Q: The target is an acyl carrier protein from Clostridioides: MSIEEDLHEYILLLMRDILNSHNLIIENTLKISDYGMDSLDYINLITKIEDCYCIELPDEILIDIYKITIDDIFKKVLECINNKL

The starting antibody Fv, numbered sequentially along each chain, is: VH: QVQLQESGGGLVQPRGSLKLSCAASGFDFRAYHMNWVRQAPGKGLEWVARIRLRPSNYATYYADSVRDRFTISRDDSQSMLYLQMNNLKTEDTGIYYCVRTMPLGMSSYWGQGTTLTVSS VL: DIQLTQSPSSLAVSAGEKVTMNCKSSQNLLDDWSGYNLLAWYRQKPGQSPKLLIYWASTRASGVPDRFTGSGSGTDFTLTISSVQAEDLAVYYCKQEGYVSTFGGGTKLEIK

The predicted pose of the binder on its target:
Amino acid sequence: MSIEEDLHEYILLLMRDILNSHNLIIENTLKISDYGMDSLDYINLITKIEDCYCIELPDEILIDIYKITIDDIFKKVLECINNKL
Amino acid sequence: QVQLQESGGGLVQPRGSLKLSCAASGFDFRAYHMNWVRQAPGKGLEWVARIRLRPSNYATYYADSVRDRFTISRDDSQSMLYLQMNNLKTEDTGIYYCVRTMPLGMSSYWGQGTTLTVSS
Amino acid sequence: DIQLTQSPSSLAVSAGEKVTMNCKSSQNLLDDWSGYNLLAWYRQKPGQSPKLLIYWASTRASGVPDRFTGSGSGTDFTLTISSVQAEDLAVYYCKQEGYVSTFGGGTKLEIK
Repeated sequence: MSIEEDLHEYILLLMRDILNSHNLIIENTLKISDYGMDSLDYINLITKIEDCYCIELPDEILIDIYKITIDDIFKKVLECINNKL
Repeated sequence: QVQLQESGGGLVQPRGSLKLSCAASGFDFRAYHMNWVRQAPGKGLEWVARIRLRPSNYATYYADSVRDRFTISRDDSQSMLYLQMNNLKTEDTGIYYCVRTMPLGMSSYWGQGTTLTVSS
Repeated sequence: DIQLTQSPSSLAVSAGEKVTMNCKSSQNLLDDWSGYNLLAWYRQKPGQSPKLLIYWASTRASGVPDRFTGSGSGTDFTLTISSVQAEDLAVYYCKQEGYVSTFGGGTKLEIK
């Protein structure tokens, strides 16, 4: 099992569900707003990720959906998981 | 309330076939990896198979002891997990548990099990 | 498949005593990306389904008492019960969480 693969699988599941888009493909360099997510959708995504992995993501990840990319989310989630012992 | 209810166990002759079912309720079935784990009478636990989520095209994995004989599948619309078992052997006898696991292995929830007996 | 060897196969202790049991893996269980060891501990009480106690080698699952401690890394792992209680009578299994998962053979704990 790869923790990285499980994270990708789970985030893709969450985004497809939130956006009601069954064929969504994550492009790590696209911004959250490029998927049509509004701020409430984004907060919902972040909350689900935090609950799933028992982590607390930093406030900087909660900034403008027109600036945050999927890659930014992955990096922060990975940092929080990697720093958890 | 989370529930996993296995069914379909019974008595089967060697080289026979049987399909197990697991009905899930009380949680979002789509968000969890699903597993079968078995336990022969008086013996330890043996993991049998796992099926991942839709984004991985429901990728499946099997223990060596059952590869090519058993097929795990899921129906997310009905919240059902299945195990098709073919070419059964006496060593397949045991209790079969339906097991829900979170991605990353951070939690697990086990059903009560259904009993398979393979005997001539 | 990855082999997990548990020791001892059984032991008996008095209530209040400390118990240590071991699990050795044929392969390194460290997930390089996360830094977590993908090893879990399960408890199966007589007549019951197994219950997850520890995941990622050392993290207690929700609702698991503090007396249960997981430790170790790489190929060598330990479950410790700091003060055994009567309800701890069970068989304890380690499990590795690879694509193909495996359980150890179990350690049976009896209370004298």

A: All structures here are predicted, and every effect on binding is computed from them rather than measured.

Q: What happens with valine in place of H:Ala31 (CDR-H1) and arginine in place of L:Thr59 (CDR-L2)?

A: Predicted binding is weaker. H:Val31 packs on the target's Tyr10, which alanine only grazed. L:Arg59 reaches the backbone of target Ile81 and Asn82, where threonine had no steady contact. H:Leu104 stops packing on target Asp6, but the contacts don't clearly explain the decline.

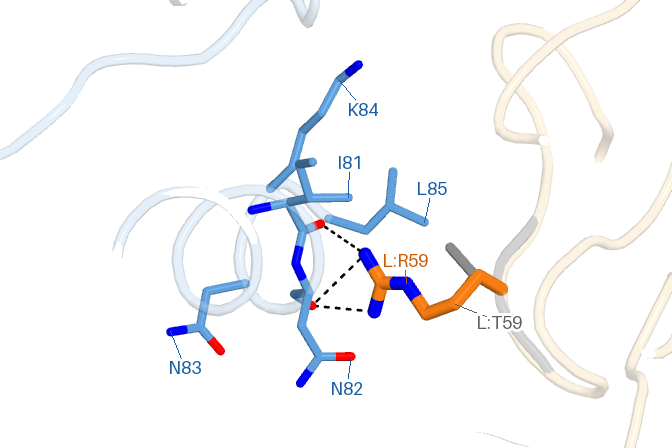
Arginine in place of L:Thr59 beside target Ile81 to Leu85, with the old side chain gray, the new one orange and the target blue. Dashes in these pictures mark polar contacts in a single prediction; the text follows the consensus of the predictions, so the two can differ.

Q: And serine in place of L:Asp31, in CDR-L1?

A: It is predicted to be very damaging. The aspartate packed on target Ile3, and with serine the complex cannot be modelled reliably. That small contact may help position the whole loop.

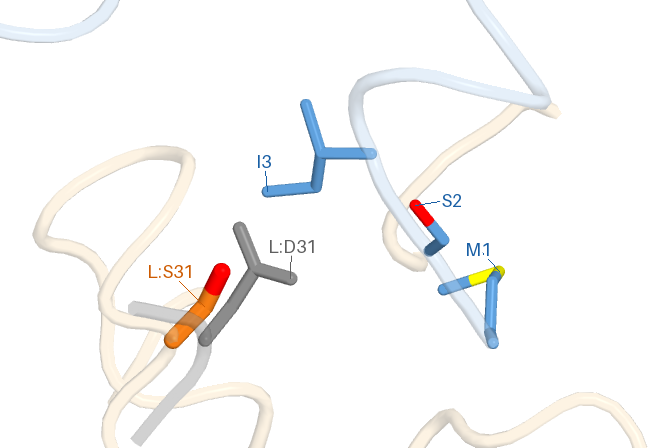
Serine in place of L:Asp31, overlaid on the template's pose near target Met1 to Ile3.

Q: What about threonine in place of L:Ser34, in the same loop?

A: This variant is a far poorer predicted binder. Threonine keeps serine's contact with target Ile3 and adds Leu78, but the pose shifts and H:Leu104 loses its backbone hydrogen bond to target Asp6. There may be too little room for the extra methyl.

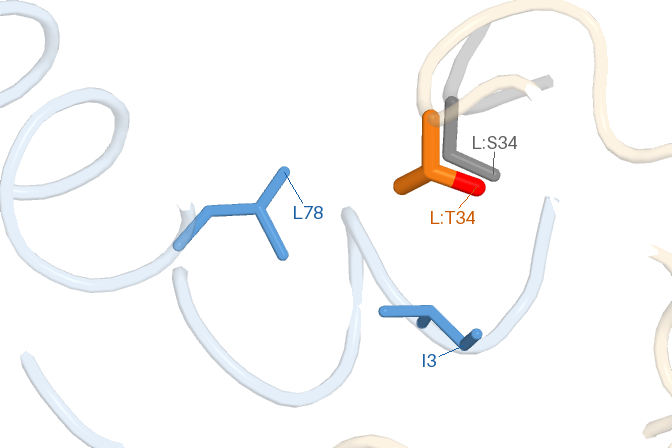
Threonine in place of L:Ser34, with target Ile3 and Leu78.

Q: Tyrosine in place of H:Leu53 (CDR-H2), with asparagine in place of framework L:Tyr55?

A: The pair ranks far lower, with no trustworthy pose. H:Leu53 packed on target Glu9 and bonded to it through the backbone, while L:Tyr55 had no steady contact. Crowding at Glu9 or lost loop support could be responsible.

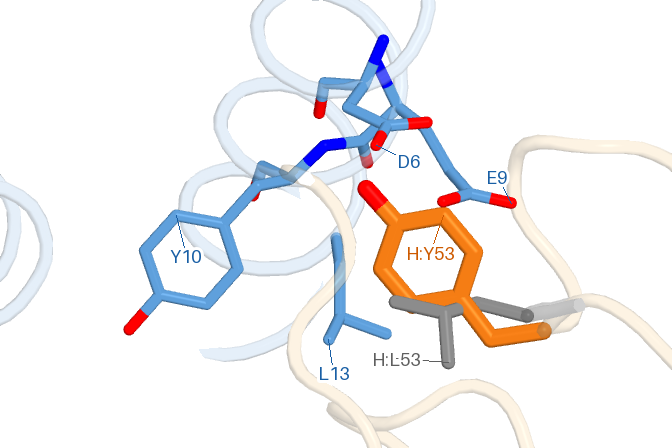
Tyrosine in place of H:Leu53, overlaid on the template's pose near target Asp6, Glu9, Tyr10 and Leu13.

Q: How does serine fare in place of L:Gly35, in CDR-L1?

A: It is predicted to be tolerated, without gain. Neither residue steadily touches the target, though L:Trp33 slips off target Leu7. The starting design remains the template.

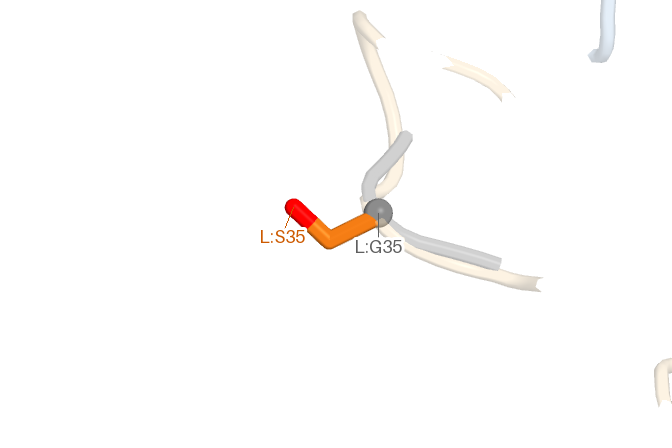
Serine in place of L:Gly35, with no target residue close enough to show.

Q: Suppose valine in place of H:Ala31 and arginine in place of L:Thr59 return, with glutamate in place of H:Arg54 (CDR-H2)?

A: Predicted binding is about unchanged. H:Val31 packs on target Tyr10 and Leu13, and L:Arg59 bonds to Asn82. H:Arg54 sat near another positive charge, target Arg16, with which glutamate now forms a salt bridge. That probably offsets the cost of the other two swaps.

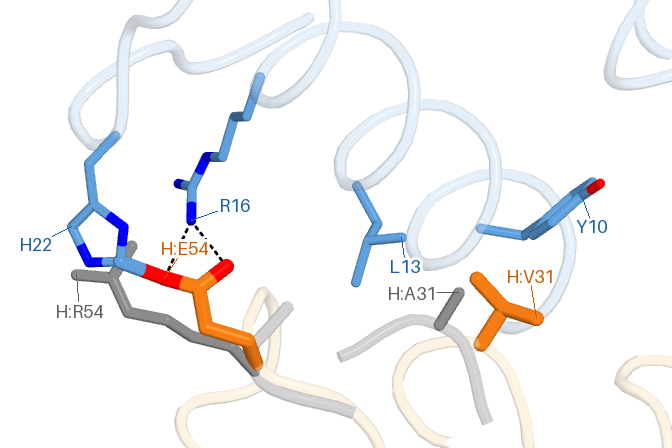
Glutamate in place of H:Arg54 and valine in place of H:Ala31, with target Tyr10, Leu13, Arg16 and His22.

Q: Phenylalanine in place of L:Trp56 (CDR-L2), and tryptophan in place of L:Tyr99 (CDR-L3)?

A: Together they are predicted to destabilize the complex. L:Phe56 gains packing on target Ile3 and Leu78. L:Trp99 still covers target Met1 and Glu5 but lacks tyrosine's hydrogen bond to Glu5, and H:Leu104 leaves target Tyr53. Those losses may outweigh the gain.

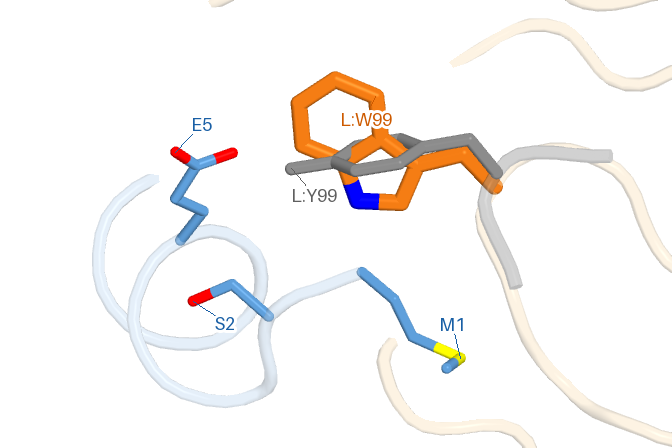
Tryptophan in place of L:Tyr99, with target Met1, Ser2 and Glu5.

Q: What of isoleucine in place of H:Met106 (CDR-H3), plus valine in place of L:Leu30 and phenylalanine in place of L:Tyr36 (both CDR-L1)?

A: This is a better predicted binder and becomes the template. H:Ile106 keeps methionine's packing on target Tyr53, L:Val30 stays off the target as leucine did, and the ring at L:36 moves from target Ile3 to Asn82. H:Pro103 gains target Tyr10, and H:Arg52 trades a salt bridge with target Asp6 for one with Glu5. No single swap can take the credit.

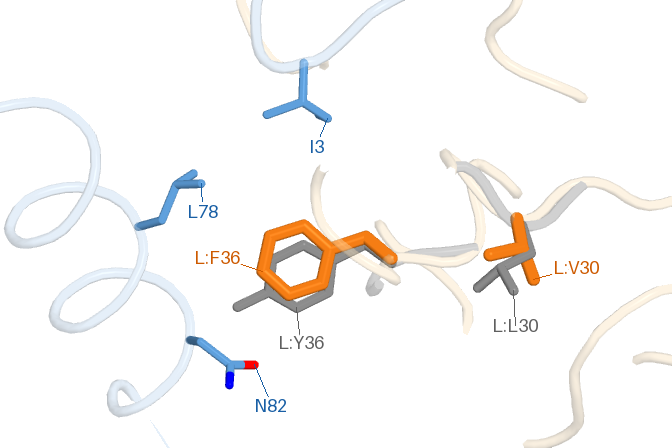
Phenylalanine in place of L:Tyr36 and valine in place of L:Leu30, with target Ile3, Leu78 and Asn82.

Q: Now alanine in place of H:Gly105 (CDR-H3), with arginine in place of L:Thr59?

A: The pair is predicted to stabilize the complex, and both carry forward. L:Arg59 bonds to the backbone of target Asn82, which threonine did not. H:Ala105, like glycine, only brushes the target, but it may stiffen its loop: H:Pro103 gains a backbone hydrogen bond to target Tyr53. H:Arg52 also regains target Asp6.

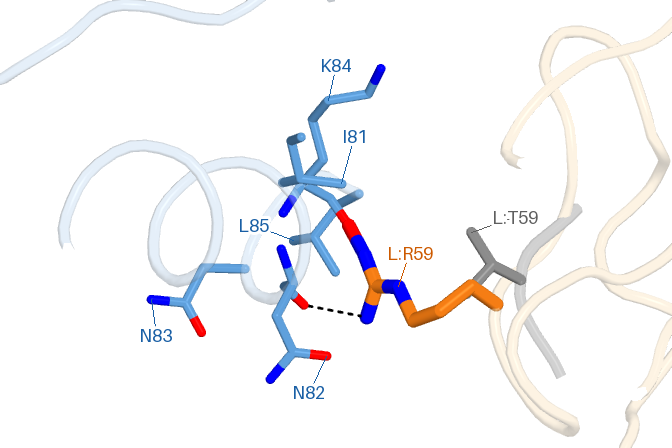
Arginine in place of L:Thr59, with target Ile81 to Leu85.

Q: Serine in place of H:Arg30 (CDR-H1), leucine in place of H:Ile106, and tyrosine in place of L:Phe36?

A: The variant ranks lower. H:Leu106 keeps the packing on target Tyr53 and Ile81, and L:Tyr36 adds a hydrogen bond to target Asn82. Serine cannot replace the salt bridge from H:Arg30 to target Asp17, a plausible cause.

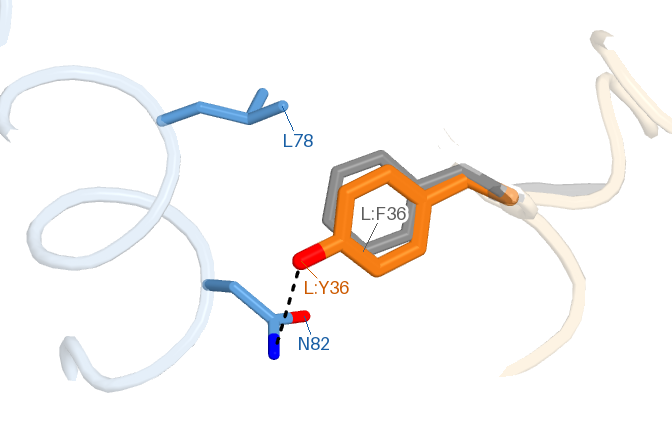
Tyrosine in place of L:Phe36, with target Leu78 and Asn82.

Q: And tyrosine in place of L:Phe36 alone?

A: Predicted binding is much the same. The ring stays on target Asn82 but leaves Leu78. This points to the heavy-chain swaps for the previous decline.

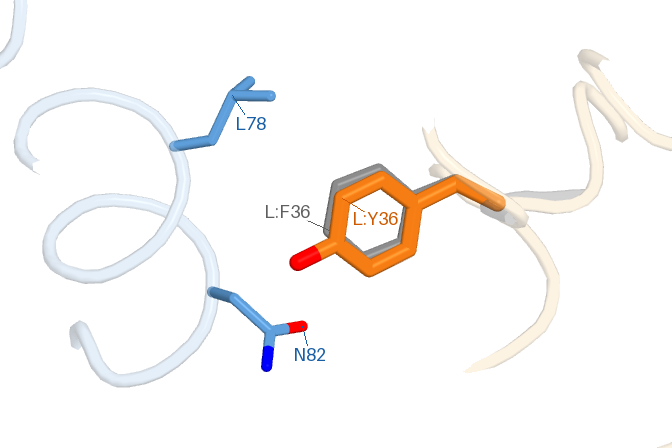
Tyrosine alone in place of L:Phe36, beside target Leu78 and Asn82.

Q: Arginine in place of H:Leu104 (CDR-H3), with phenylalanine in place of L:Tyr99?

A: Predicted binding is far weaker. H:Arg104 forms a salt bridge with target Asp6 but gives up leucine's backbone bond there and its packing on Ile3, Leu7 and Tyr53. A charge probably suits this hydrophobic patch poorly. L:Phe99 also lacks the hydroxyl that bonded to target Glu5.

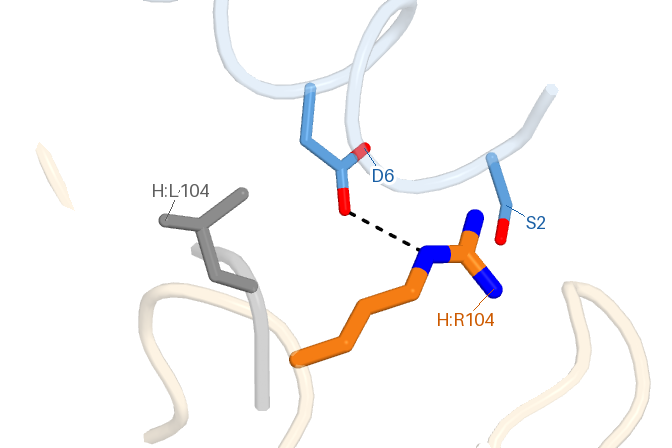
Arginine in place of H:Leu104, with target Ser2 and Asp6.

Q: What does tyrosine do in place of L:Asp31?

A: It is predicted to destabilize the complex severely, leaving no dependable pose. In this template the aspartate hydrogen-bonds to the backbone of target Ile3. Since serine fared similarly, the site seems to need aspartate's particular reach and charge.

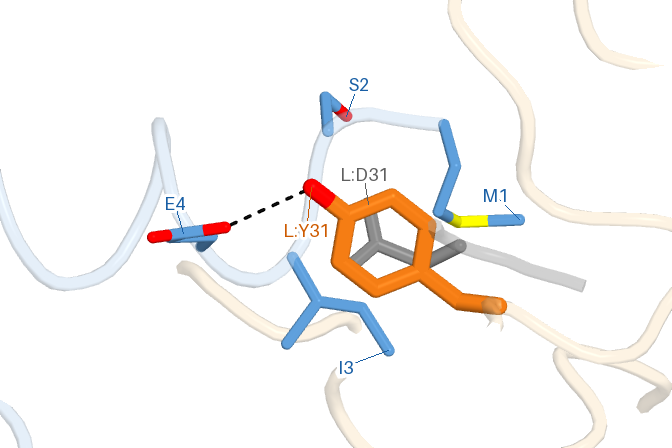
Tyrosine in place of L:Asp31, near target Met1 to Glu4.

Q: Valine in place of H:Ala31, with tyrosine in place of L:Phe36?

A: The variant ranks about level with the template. H:Val31 skims more target residues than alanine, adding Leu14 and Cys52, without packing firmly. L:Tyr36 again keeps target Asn82 and loses Leu78.

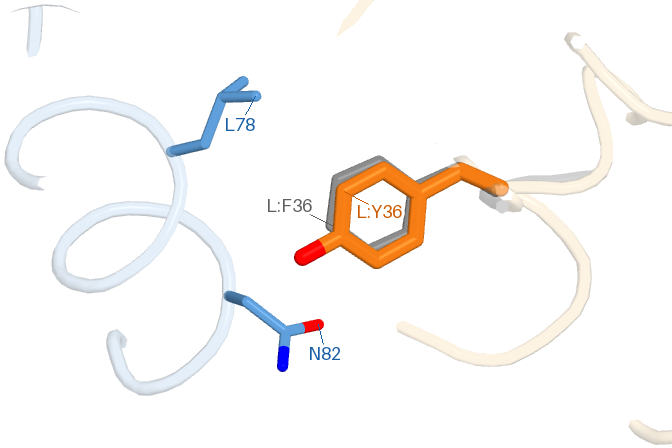
Tyrosine in place of L:Phe36, next to target Leu78 and Asn82.

Q: Lysine in place of L:Arg59, and isoleucine in place of L:Tyr99?

A: The pair is predicted to be neutral. L:Lys59 bonds to the backbone of target Lys84 as well as Asn82. L:Ile99 loses tyrosine's hold on target Glu5 and hardly reaches Met1, and H:Arg52 lets go of Glu5 too.

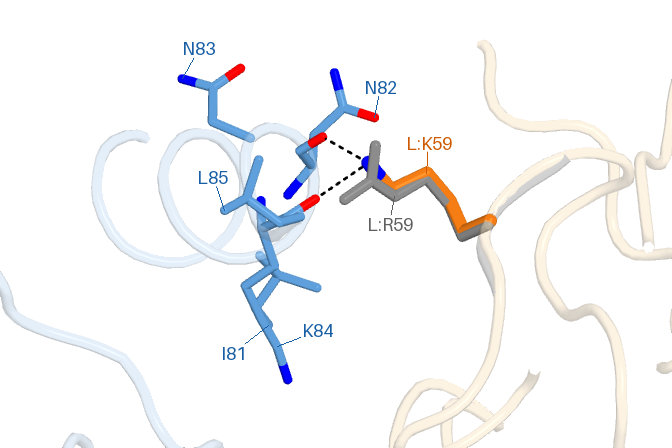
Lysine in place of L:Arg59, with target Ile81 to Leu85.

Q: And lysine in place of L:Arg59 by itself?

A: It is predicted to be advantageous and joins the template. Lysine again adds target Lys84 to arginine's bond with Asn82, probably because its amine suits the free carbonyls where the helix ends. L:Ile99 apparently cancelled this gain before.

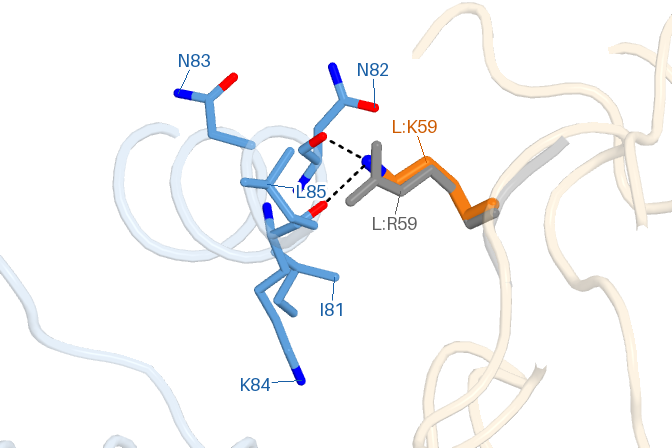
Lysine alone in place of L:Arg59, beside target Ile81 to Leu85.

Q: Threonine in place of H:Arg52 and tyrosine in place of H:Pro55 (both CDR-H2), with tyrosine in place of L:Trp33 (CDR-L1)?

A: The result is a much poorer predicted binder. H:Thr52 loses arginine's salt bridges to target Glu5, Asp6 and Glu9, and H:Tyr55 trades Glu9 for Arg16. L:Tyr33 gains a hydrogen bond to target Asp71 but loses tryptophan's bond to Glu4 and its packing on Ile3 and Leu7. Any of the three could contribute.

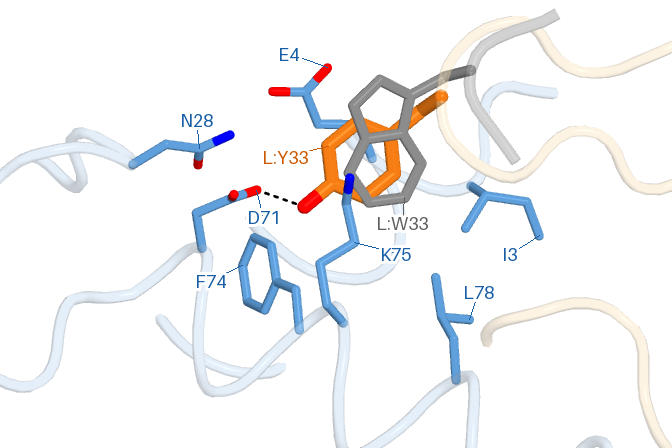
Tyrosine in place of L:Trp33, with target Ile3, Glu4, Asp71, Phe74, Lys75 and Leu78.

Q: Aspartate in place of H:Ile106, and tryptophan in place of L:Leu38 (CDR-L1)?

A: The pair is predicted to be highly damaging. H:Asp106 abandons the packing on target Tyr53, while L:Trp38 contacts target Met1 and Ile3 as leucine did. H:Pro103 and H:Leu104 lose their backbone bonds to the target, so the new charge or the added bulk may displace CDR-H3.

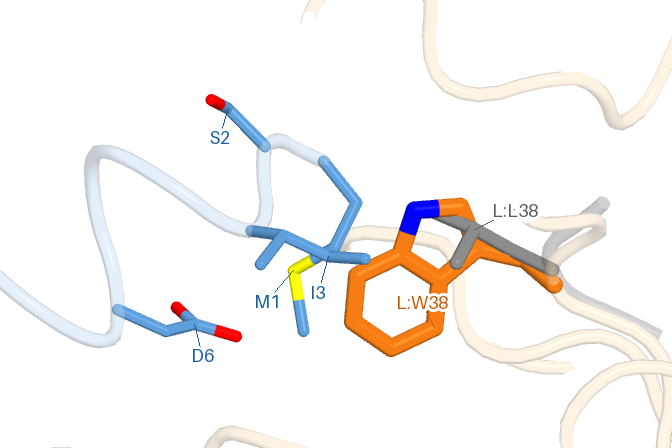
Tryptophan in place of L:Leu38, with target Met1, Ser2, Ile3 and Asp6.

Q: Which design is best overall?

A: The template carrying H:Ala105, H:Ile106, L:Val30, L:Phe36 and L:Lys59, a far better predicted binder than the start: VH: QVQLQESGGGLVQPRGSLKLSCAASGFDFRAYHMNWVRQAPGKGLEWVARIRLRPSNYATYYADSVRDRFTISRDDSQSMLYLQMNNLKTEDTGIYYCVRTMPLAISSYWGQGTTLTVSS VL: DIQLTQSPSSLAVSAGEKVTMNCKSSQNLVDDWSGFNLLAWYRQKPGQSPKLLIYWASKRASGVPDRFTGSGSGTDFTLTISSVQAEDLAVYYCKQEGYVSTFGGGTKLEIK

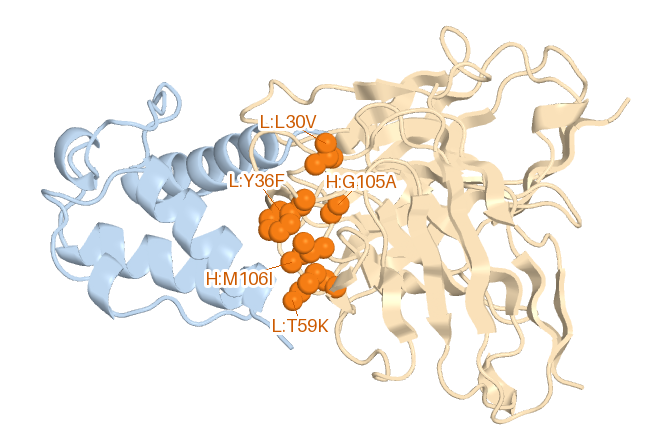
The final complex, with the target pale blue, the binder pale orange and the changed side chains as orange spheres.

Q: What does this target want from a binder?

A: The predictions favor hydrophobic side chains on the target's Ile3, Leu7, Tyr53 and Leu78, supplied by H:Leu104, H:Ile106, L:Trp33 and an aromatic ring at L:36. The acidic stretch of Glu5, Asp6 and Glu9 suits a positive H:Arg52, with L:Tyr99 donating a hydrogen bond to Glu5. They also favor aspartate at L:31 for the Ile3 backbone, arginine at H:30 for Asp17, and lysine at L:59 for the backbone of Asn82 and Lys84. Glutamate at H:54, facing Arg16, looks useful but is untested alone.

They disfavor replacing L:Asp31, enlarging L:Ser34 and, judging from combined swaps, putting charges at H:104 or H:106. New contacts seldom appear to pay when CDR-H3 loses its backbone bonds to target Asp6 and Tyr53.